Biochemist: The binder covers a patch of helices, strands and loops, rich in lysine and glutamate, on a bacterial O-methyltransferase domain-containing protein. It is an antibody Fv, numbered sequentially along each chain.

Target: MHLVSKDIEKYCKDYSLDDTDLLKELSKTTWETEDKPQMLCGSLVGGLLQMLIKISGAKRVLEIGMFTGYSTLKMAEALPTDGEIHSCELMEKHIVTAKSWFKKSDVNYKISIHKGEAEESLEEFRAGSFDMMFVDADKTGYPEYYRKGTMLLKKGGIAIFDNMLWSGSVLNPEDDDAKALRETAELIKNDSRLEQLLLPVRDGLMIYRKII

Starting design: VH: QVQLQQSDAELVKPGASVKISCKASGYTFINEAMHWAKQKPEQGLEWIGYINPATGVTKYNEKFKGKATLTADKSSSTAYMQLNSLTSEDSAVYFCKREIEHHWGQGTTLTVSS VL: DIQMTQSPASLSVSVGETVTITCRASENVKIFFAWYQQKQGKSPQLLVYAASSLGDGVPSRFSGSGSGTQYSLKINSLQSEDFGSYYCQHDRHRRLTFGGGTRLEIK

Computed backbone of the complex, before any changes:
């Protein structure tokens, strides 16, 4: 399902800050070589993540799902010189690919990679230690990433969950992914600790802020 | 060029402690966890534990809890393993190993002898 | 803990032969599986990660396969530099367990 025409989306991209040459090369290579290149969040979501980092003054970012490293680099570029991003990734093949891109950047020193199942990696972090969290991983895991990830956010911290519309499947969920995404939206809506906003941008962005 | 440079071989008395170092160069130390392994002659490799230098978090093989202590110094890009209450059973070659890139240090031979 | 049973323990073969080494895990270890080569007096060197992906610079005569609890390393057309010890390893749950090793010797 297309929320906006491809021409309107292109217009938006054309009037947004361009990706760096490195990020353009990363995106092109991902589209040429990966089985599921559509897993890239894209320059509009990446640009929003950068804006949120700069506006909030975030210094410590948690990422759940790294893929080939596009969003990791976008966020690391926006972090202050003493900022850190901690990325959880299950697939070692994706980690190897992402690290090859990180080595070419001047922000590699901000990045820490946590290999393995994200649910286990999240248990290693201290509660209330992150300013911002971005979730773009296996959809059936989203309820647990919400539960554990919210505990890891500081008071006033923000979370962004990608793909919260699942091309519209959340309206009548039939598969496990759509059911998990709808469950996650319901959990977030009913959580009195949070202020939430579900945006119809790309495949849907749930943004929430931890107020307690 | 990546290098994990371990400290020199050690000859120590039973009951002593030793601290083995693993200095990382040619990559960004905080990018990934560092593991440690033990290898005795005629025996295979045995995992000791890991440390995440970005967070300081450690995990140990139950067999080595109380025997080994893992630390890391971000400023010098160096991981350390301290072994306590040494016995002849601790005589082995000890390796540090990167979790993701799978590079290994050259090994540190520990000999515990009276 | 997940146990790893590696076989055979030793193998005597000639240059040019094809060799298969197997490793069985007591539990499902999914893609969290690697193979290493170790020359005498040296540290282990990566051959295969994520069950079937070749490490950088590893010759294509090496291949890894398997899933779940059964994994294999195959060496086609053995070369003289391939003699040494081989170890399987899982890292599921970020805990490493190594197989007992396979000593590959010249016949």
């Amino acid at each position: 399902m297309h929320l906006v025409s491809k021409d309107i989306e292109k217009y938006c991209k054309d009037y947004s800050l361009d990706d760096t040459d490195l990020l353009k090369e990363l995106s092109k290579t991902t589209w040429e070589t990966e089985d599921k290149p559509q897993m890239l969040c894209g320059s509009l979501v990446g640009g929003l993540l950068q804006m949120l980092i700069k506006i909030s003054g975030a210094k410590r970012v948690l990422e759940i799902g790294m893929f080939t490293g596009y969003s990791t680099l976008k966020m690391a570029e926006a972090l202050p010189t003493d900022g850190e991003i901690h990325s959880c990734e299950l697939m070692e093949k994706h980690i190897v690919t992402a690290k090859s891109w990180f080595k070419k950047s001047d922000v590699n020193y901000k990045i820490s990679i946590h290999k393995g199942e994200a649910e286990e990696s999240l248990e290693e972090f201290r509660a209330g230690s992150f300013d911002m969290m971005f979730v773009d991983a296996d959809k059936t895991g989203y309820p647990e990433y919400y539960r554990k990830g919210t505990m890891l956010l500081k008071k006033g911290g923000i979370a962004i969950f990608d793909n919260m519309l699942w091309s519209g499947s959340v309206l009548n969920p039939e598969d496990d992914d759509a059911k998990a995404l709808r469950e996650t939206a319901e959990l977030i809506k009913n959580d009195s600790r949070l202020e939430q906003l579900l945006l119809p941008v790309r495949d849907g962005l749930m943004i929430y802020r931890k107020i307690i | 060029q990546v290098q994990l440079q371990q400290s020199d071989a050690e000859l120590v008395k039973p009951g002593a402690s030793v601290k083995i170092s693993c200095k990382a160069s040619g990559y960004t130390f905080i990018n990934e966890a560092m593991h440690w392994a033990k290898q005795k002659p005629e025996q295979g490799l045995e995992w000791i534990g890991y440390i995440n230098p970005a967070t300081g978090v450690t995990k140990y093989n139950e067999k080595f809890k109380g025997k080994a202590t893992l630390t890391a110094d971000k400023s010098s890009s160096t991981a350390y393993m301290q072994l306590n209450s040494l016995t002849s059973e601790d005589s082995a070659v000890y390796f540090c190993k990167r979790e993701i890139e799978h590079h290994w240090g050259q090994g540190t031979t520990l000999t515990v002898s009276s | 803990d997940i146990q790893m049973t590696q076989s055979p323990a030793s193998l005597s073969v000639s240059v040019g032969e094809t060799v298969t080494i197997t490793c069985r895990a007591s539990e499902n270890v999914k893609i969290f599986f690697a193979w290493y080569q170790q020359k005498q007096g040296k540290s282990p060197q990566l051959l295969v990660y994520a069950a079937s992906s070749l490490g950088d610079g590893v010759p294509s005569r090496f291949s890894g396969s398997g899933s779940g609890t059964q994994y294999s390393l195959k060496i086609n057309s053995l070369q003289s530099e391939d003699f040494g010890s081989y170890y399987c390893q899982h890292d599921r749950h970020r805990r490493l367990t190594f197989g007992g090793g396979t000593r590959l010797e010249i016949k």

Structural biologist: The structures and binding effects here all come from computation, with nothing measured.

Biochemist: Take I to Q at position 100 of VH, where the isoleucine rests against target I95, K99, I113 and K115. What is the expected outcome?

Structural biologist: Probably unchanged binding, so the working design stays. Glutamine keeps that packing and hydrogen-bonds to K99 and the I113 backbone, perhaps offsetting the cost of burying a polar group.

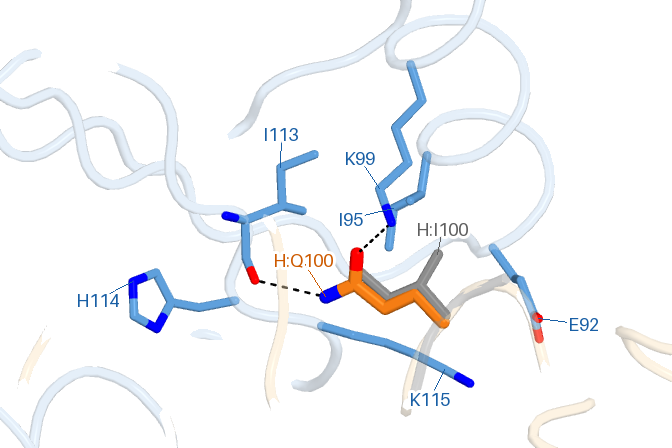
I to Q at VH position 100 near target I95, K99, I113 and K115, with the old side chain gray, the new one orange and the target blue. Here and below, any dashes link polar atoms that lie close in one sampled model; the discussion ignores those that don't recur across predictions.

Biochemist: VH T28 lies against target N108 and Y109. What is predicted for T to L at position 28?

Structural biologist: Decline, a large one. Leucine touches both residues, but VH N31 loses a hydrogen bond to N108, and VH I100 loses contact with target K99. The longer side chain may displace its loop.

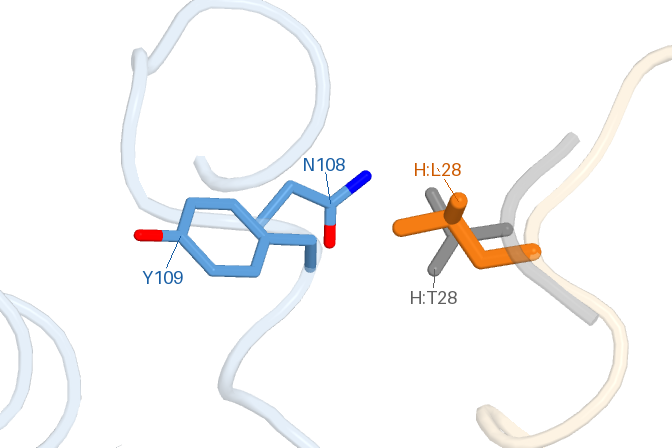
T to L at VH position 28, with target N108 and Y109.

Biochemist: Next come E to N at position 101 of VH and Y to K at position 49 of VL. The glutamate touches target K99; the tyrosine covers target E92 and V96. True or false: this mutant would outperform the working design.

Structural biologist: False, it is predicted to fall far behind. No reliable pose emerges, so contacts cannot explain the result or single out either mutation.

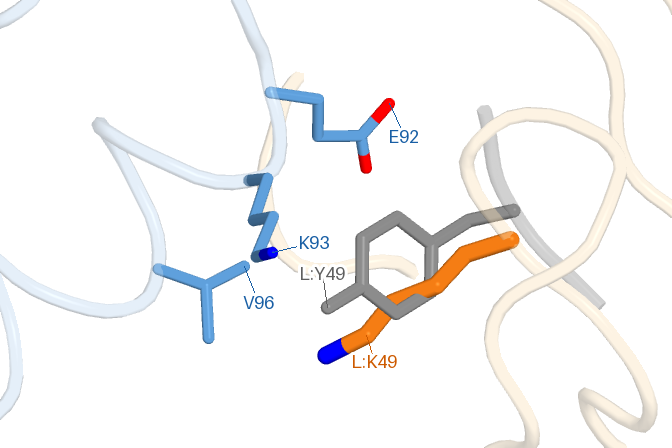
Y to K at VL position 49, overlaid on the earlier pose, with target E92, K93 and V96.

Biochemist: VH E99 only grazes target K115. Does E to G at position 99 sacrifice binding strength?

Structural biologist: No, predicted strength is preserved, and the working design stands. Glycine makes no lasting contact, while gains and losses elsewhere may cancel. The glutamate seems dispensable.

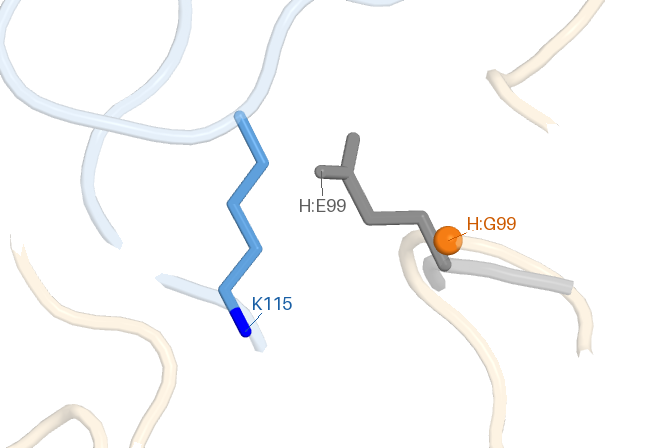
E to G at VH position 99, with target K115.

Biochemist: Consider I to S at position 100 of VH, amid target I95, K99, I113 and K115, plus R to W at position 92 of VL, which pairs with target E117. Is the binder less sticky?

Structural biologist: Yes, far less in the prediction, with no trustworthy pose. Lost packing bulk or the lost positive charge could be responsible.

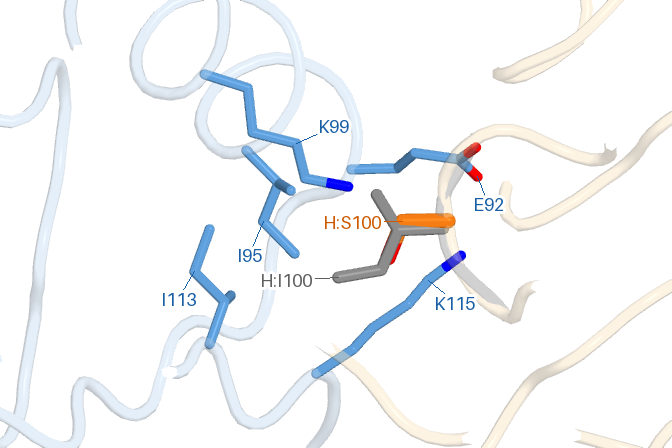
I to S at VH position 100, with target I95, K99, I113 and K115.

Biochemist: What outcome is expected for T to V at position 28 of VH, against target N108 and Y109?

Structural biologist: Probably improved binding, and this becomes the working design. Valine packs against N108 and gains no contacts. Given the leucine result, I infer that the site favors threonine's compact, branched shape and has no need of its hydroxyl.

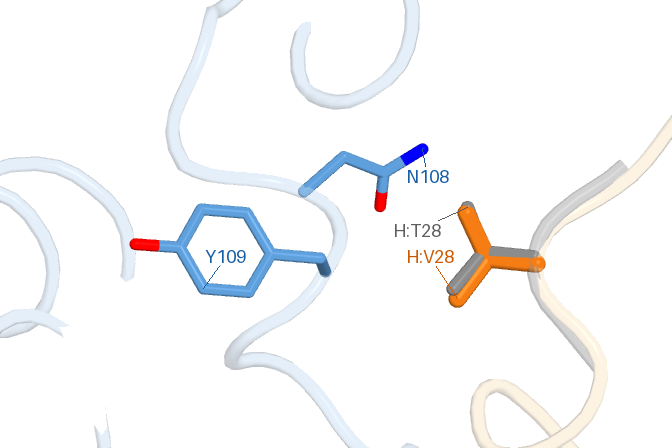
T to V at VH position 28, with target N108 and Y109.

Biochemist: Now VH takes N to I at position 31 and E to D at position 99. N31 hydrogen-bonds to target N108 and the I111 and I113 backbones; E99 touches target K115. A verdict on the prediction?

Structural biologist: Decline, and a steep one. Aspartate gains a salt bridge to K115. Isoleucine packs against target K99 and I113 but keeps only the backbone bond to I113. Losing the amide's hydrogen bonds is the likelier cause, though neither mutation appears alone.

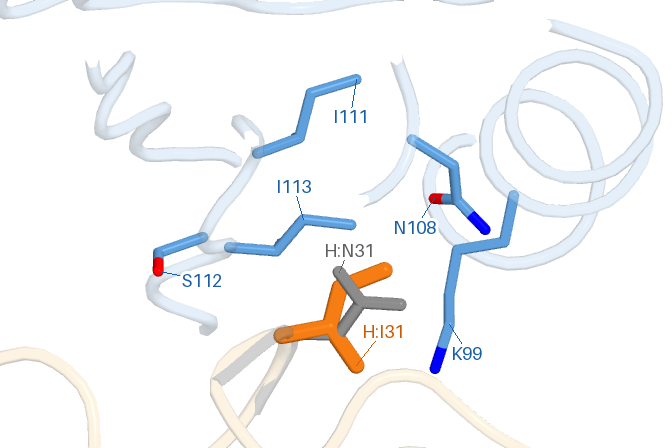
N to I at VH position 31, with target K99, N108, I111 and I113.

Biochemist: Take N to Q at position 31 of VH, with those same partners, plus V to A at position 57 of VH, which touches target E124. True or false: this would beat the working design.

Structural biologist: True, it is predicted to, and both mutations carry forward. Glutamine keeps the hydrogen bonds, adds others to target K99 and the N108 backbone, and packs against I113. Alanine still touches E124, which gains a hydrogen bond from VH N52. The amide's longer reach plausibly helps, but either mutation could contribute.

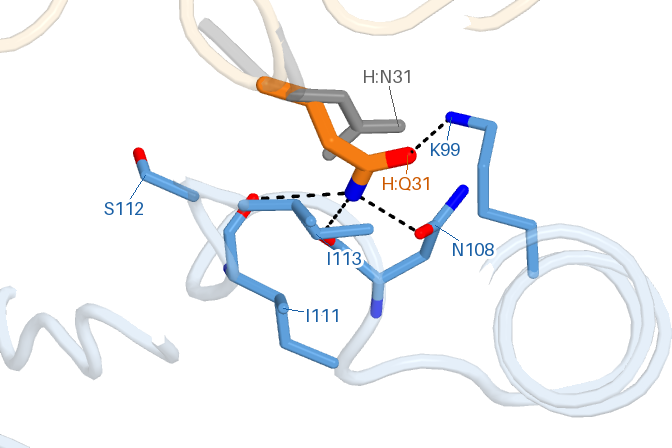
N to Q at VH position 31, with target K99, N108, I111 and I113.

Biochemist: In VL, A50 brushes target E92, and H93 hydrogen-bonds to target E120. Do A to L at position 50 and H to L at position 93 sacrifice strength?

Structural biologist: Yes, a great deal of predicted strength. L50 contacts target E92 and K93, L93 scarcely reaches E120, and VL K30 loses its salt bridge to target E117. Leucines probably suit these charged surroundings poorly.

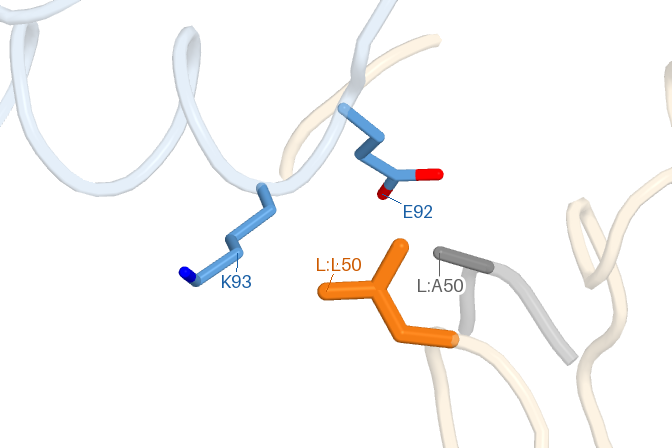
A to L at VL position 50, with target E92 and K93.

Biochemist: VH N52 hydrogen-bonds to target H114 and E124, and VH A57 touches E124. With N to S at position 52 and A to V at position 57, is the binder less sticky?

Structural biologist: Yes, less sticky in the model. Serine makes neither bond and only skims H114, while valine still meets E124. Serine may be too short, or the restored valine may undo an earlier gain.

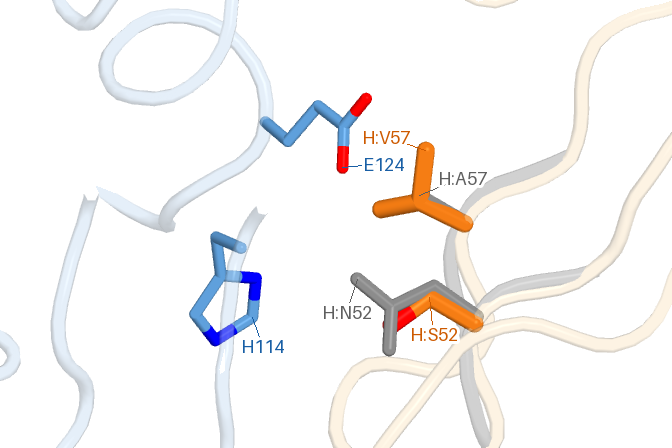
N to S at VH position 52 and A to V at position 57, with target H114 and E124.

Biochemist: What is expected from I to P at position 100 of VH, among target I95, K99, I113 and K115, with S to T at position 52 of VL, which has no stable contact?

Structural biologist: Probably diminished binding. Proline retains only I95 and K115, and VH Q31 loses its bond to K99. Threonine makes no lasting contact either, so I suspect proline's shorter reach or constrained backbone.

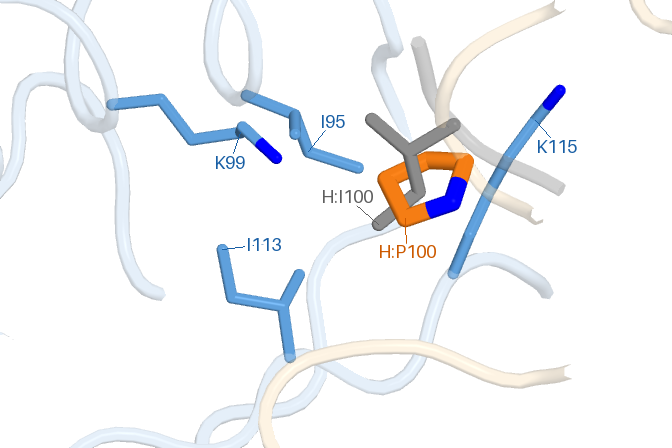
I to P at VH position 100, with target I95, K99, I113 and K115.

Biochemist: VH A54 lightly touches target H86, S112 and H114, while VH E101 now forms salt bridges with target K99 and K103. A verdict on A to Y at position 54 with E to Y at position 101?

Structural biologist: Decline, as predicted by the model. Y54 packs against target E84 and H86, and Y101 against V96 and K99, but both salt bridges disappear. The added surface may not repay the lost charge pairing.

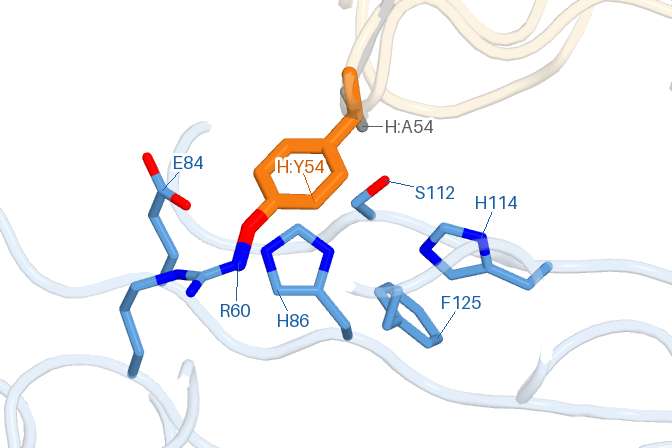
A to Y at VH position 54, with target E84, H86, S112 and H114.

Biochemist: Now E to D at position 32 of VH and R to K at position 94 of VL. The original residues form salt bridges with target K99 and E124, respectively. True or false: this mutant would come out ahead.

Structural biologist: False, a tie is predicted, and neither mutation is kept. Both bridges go, and aspartate merely grazes target I113. Lysine hydrogen-bonds to target S121 and the K115 backbone and packs against E120, which may compensate.

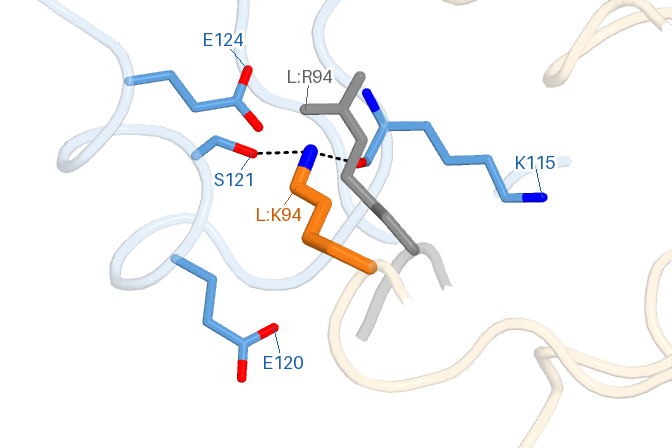
R to K at VL position 94, with target K115, E120, S121 and E124.

Biochemist: Pair R to K at position 94 of VL, where arginine bridges to target E124, with T to I at position 55 of VH, which touches target F125. Is strength sacrificed?

Structural biologist: No, predicted strength improves, and both join the working design. Lysine makes the same contacts as before, and isoleucine spans F125 and E124, though VH N52 loses its bond to E124. A nonpolar side chain should suit the phenylalanine ring. However, this mutant also retains VH E32, so the gain cannot be assigned to isoleucine alone.

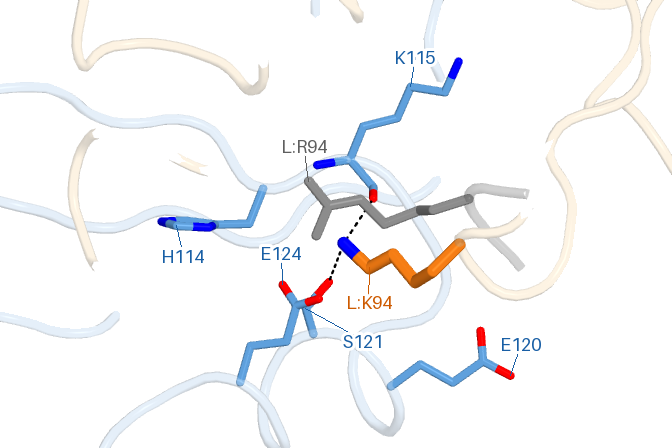
R to K at VL position 94, with target H114, K115, E120, S121 and E124.

Biochemist: VH Y50 hydrogen-bonds to target E124, and VH N52 to target H114. With Y to S at position 50 and N to M at position 52, does the binder become less sticky?

Structural biologist: No, it is modelled as about equally sticky, so the working design holds. Serine loses contact, methionine packs against H114, and VL K94 gains a salt bridge to E124. These new contacts may replace the hydrogen bonds, suggesting that position 52 needs reach more than an amide.

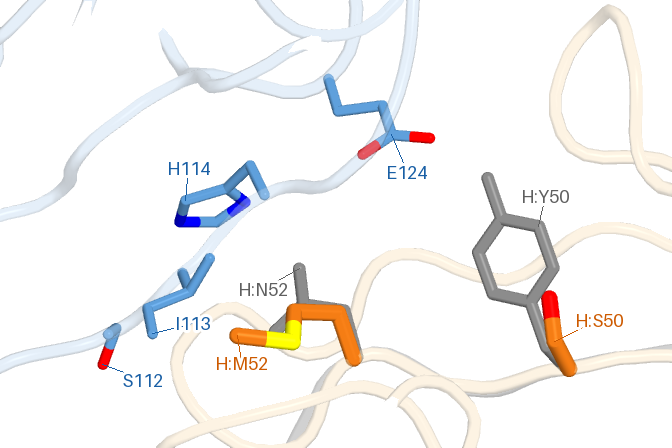
Y to S at VH position 50 and N to M at position 52, with target H114 and E124.

Biochemist: Which design is best overall?

Structural biologist: The one with V28, Q31, I55 and A57 in VH and K94 in VL. It is predicted to bind far better than the start, with a confidently modelled interface.

Final design: VH: QVQLQQSDAELVKPGASVKISCKASGYVFIQEAMHWAKQKPEQGLEWIGYINPAIGATKYNEKFKGKATLTADKSSSTAYMQLNSLTSEDSAVYFCKREIEHHWGQGTTLTVSS VL: DIQMTQSPASLSVSVGETVTITCRASENVKIFFAWYQQKQGKSPQLLVYAASSLGDGVPSRFSGSGSGTQYSLKINSLQSEDFGSYYCQHDRHKRLTFGGGTRLEIK

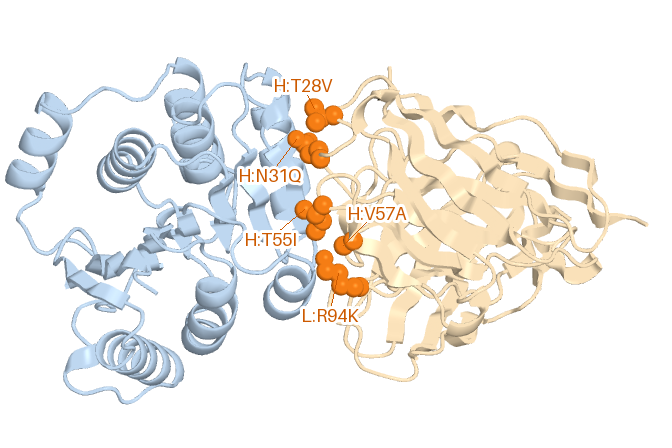
The final complex, with the target pale blue, the binder pale orange and side chains that differ from the start as orange spheres.

Biochemist: What does this target want from a binder?

Structural biologist: The predictions favor a compact valine at VH 28 beside target N108, and a long amide at VH 31 bonding to target K99, N108 and the I111 backbone. VH 100 should reach target I95, K99, I113 and K115, as isoleucine and glutamine do. The best design also has isoleucine at VH 55 against target F125 and a small residue at VH 57.

Around these, the favored design matches charges: VH E32 and E101 and VL D91 face target lysines, while VL K30 and R92 face target E117. VL H93 and K94 supply hydrogen bonds to target E120 and S121.

The predictions argue against leucine at VH 28. More tentatively, since these mutations came in pairs, avoid serine or proline at VH 100, serine at VH 52, and nonpolar or aromatic replacements at VH 31 and 101 or VL 92 and 93.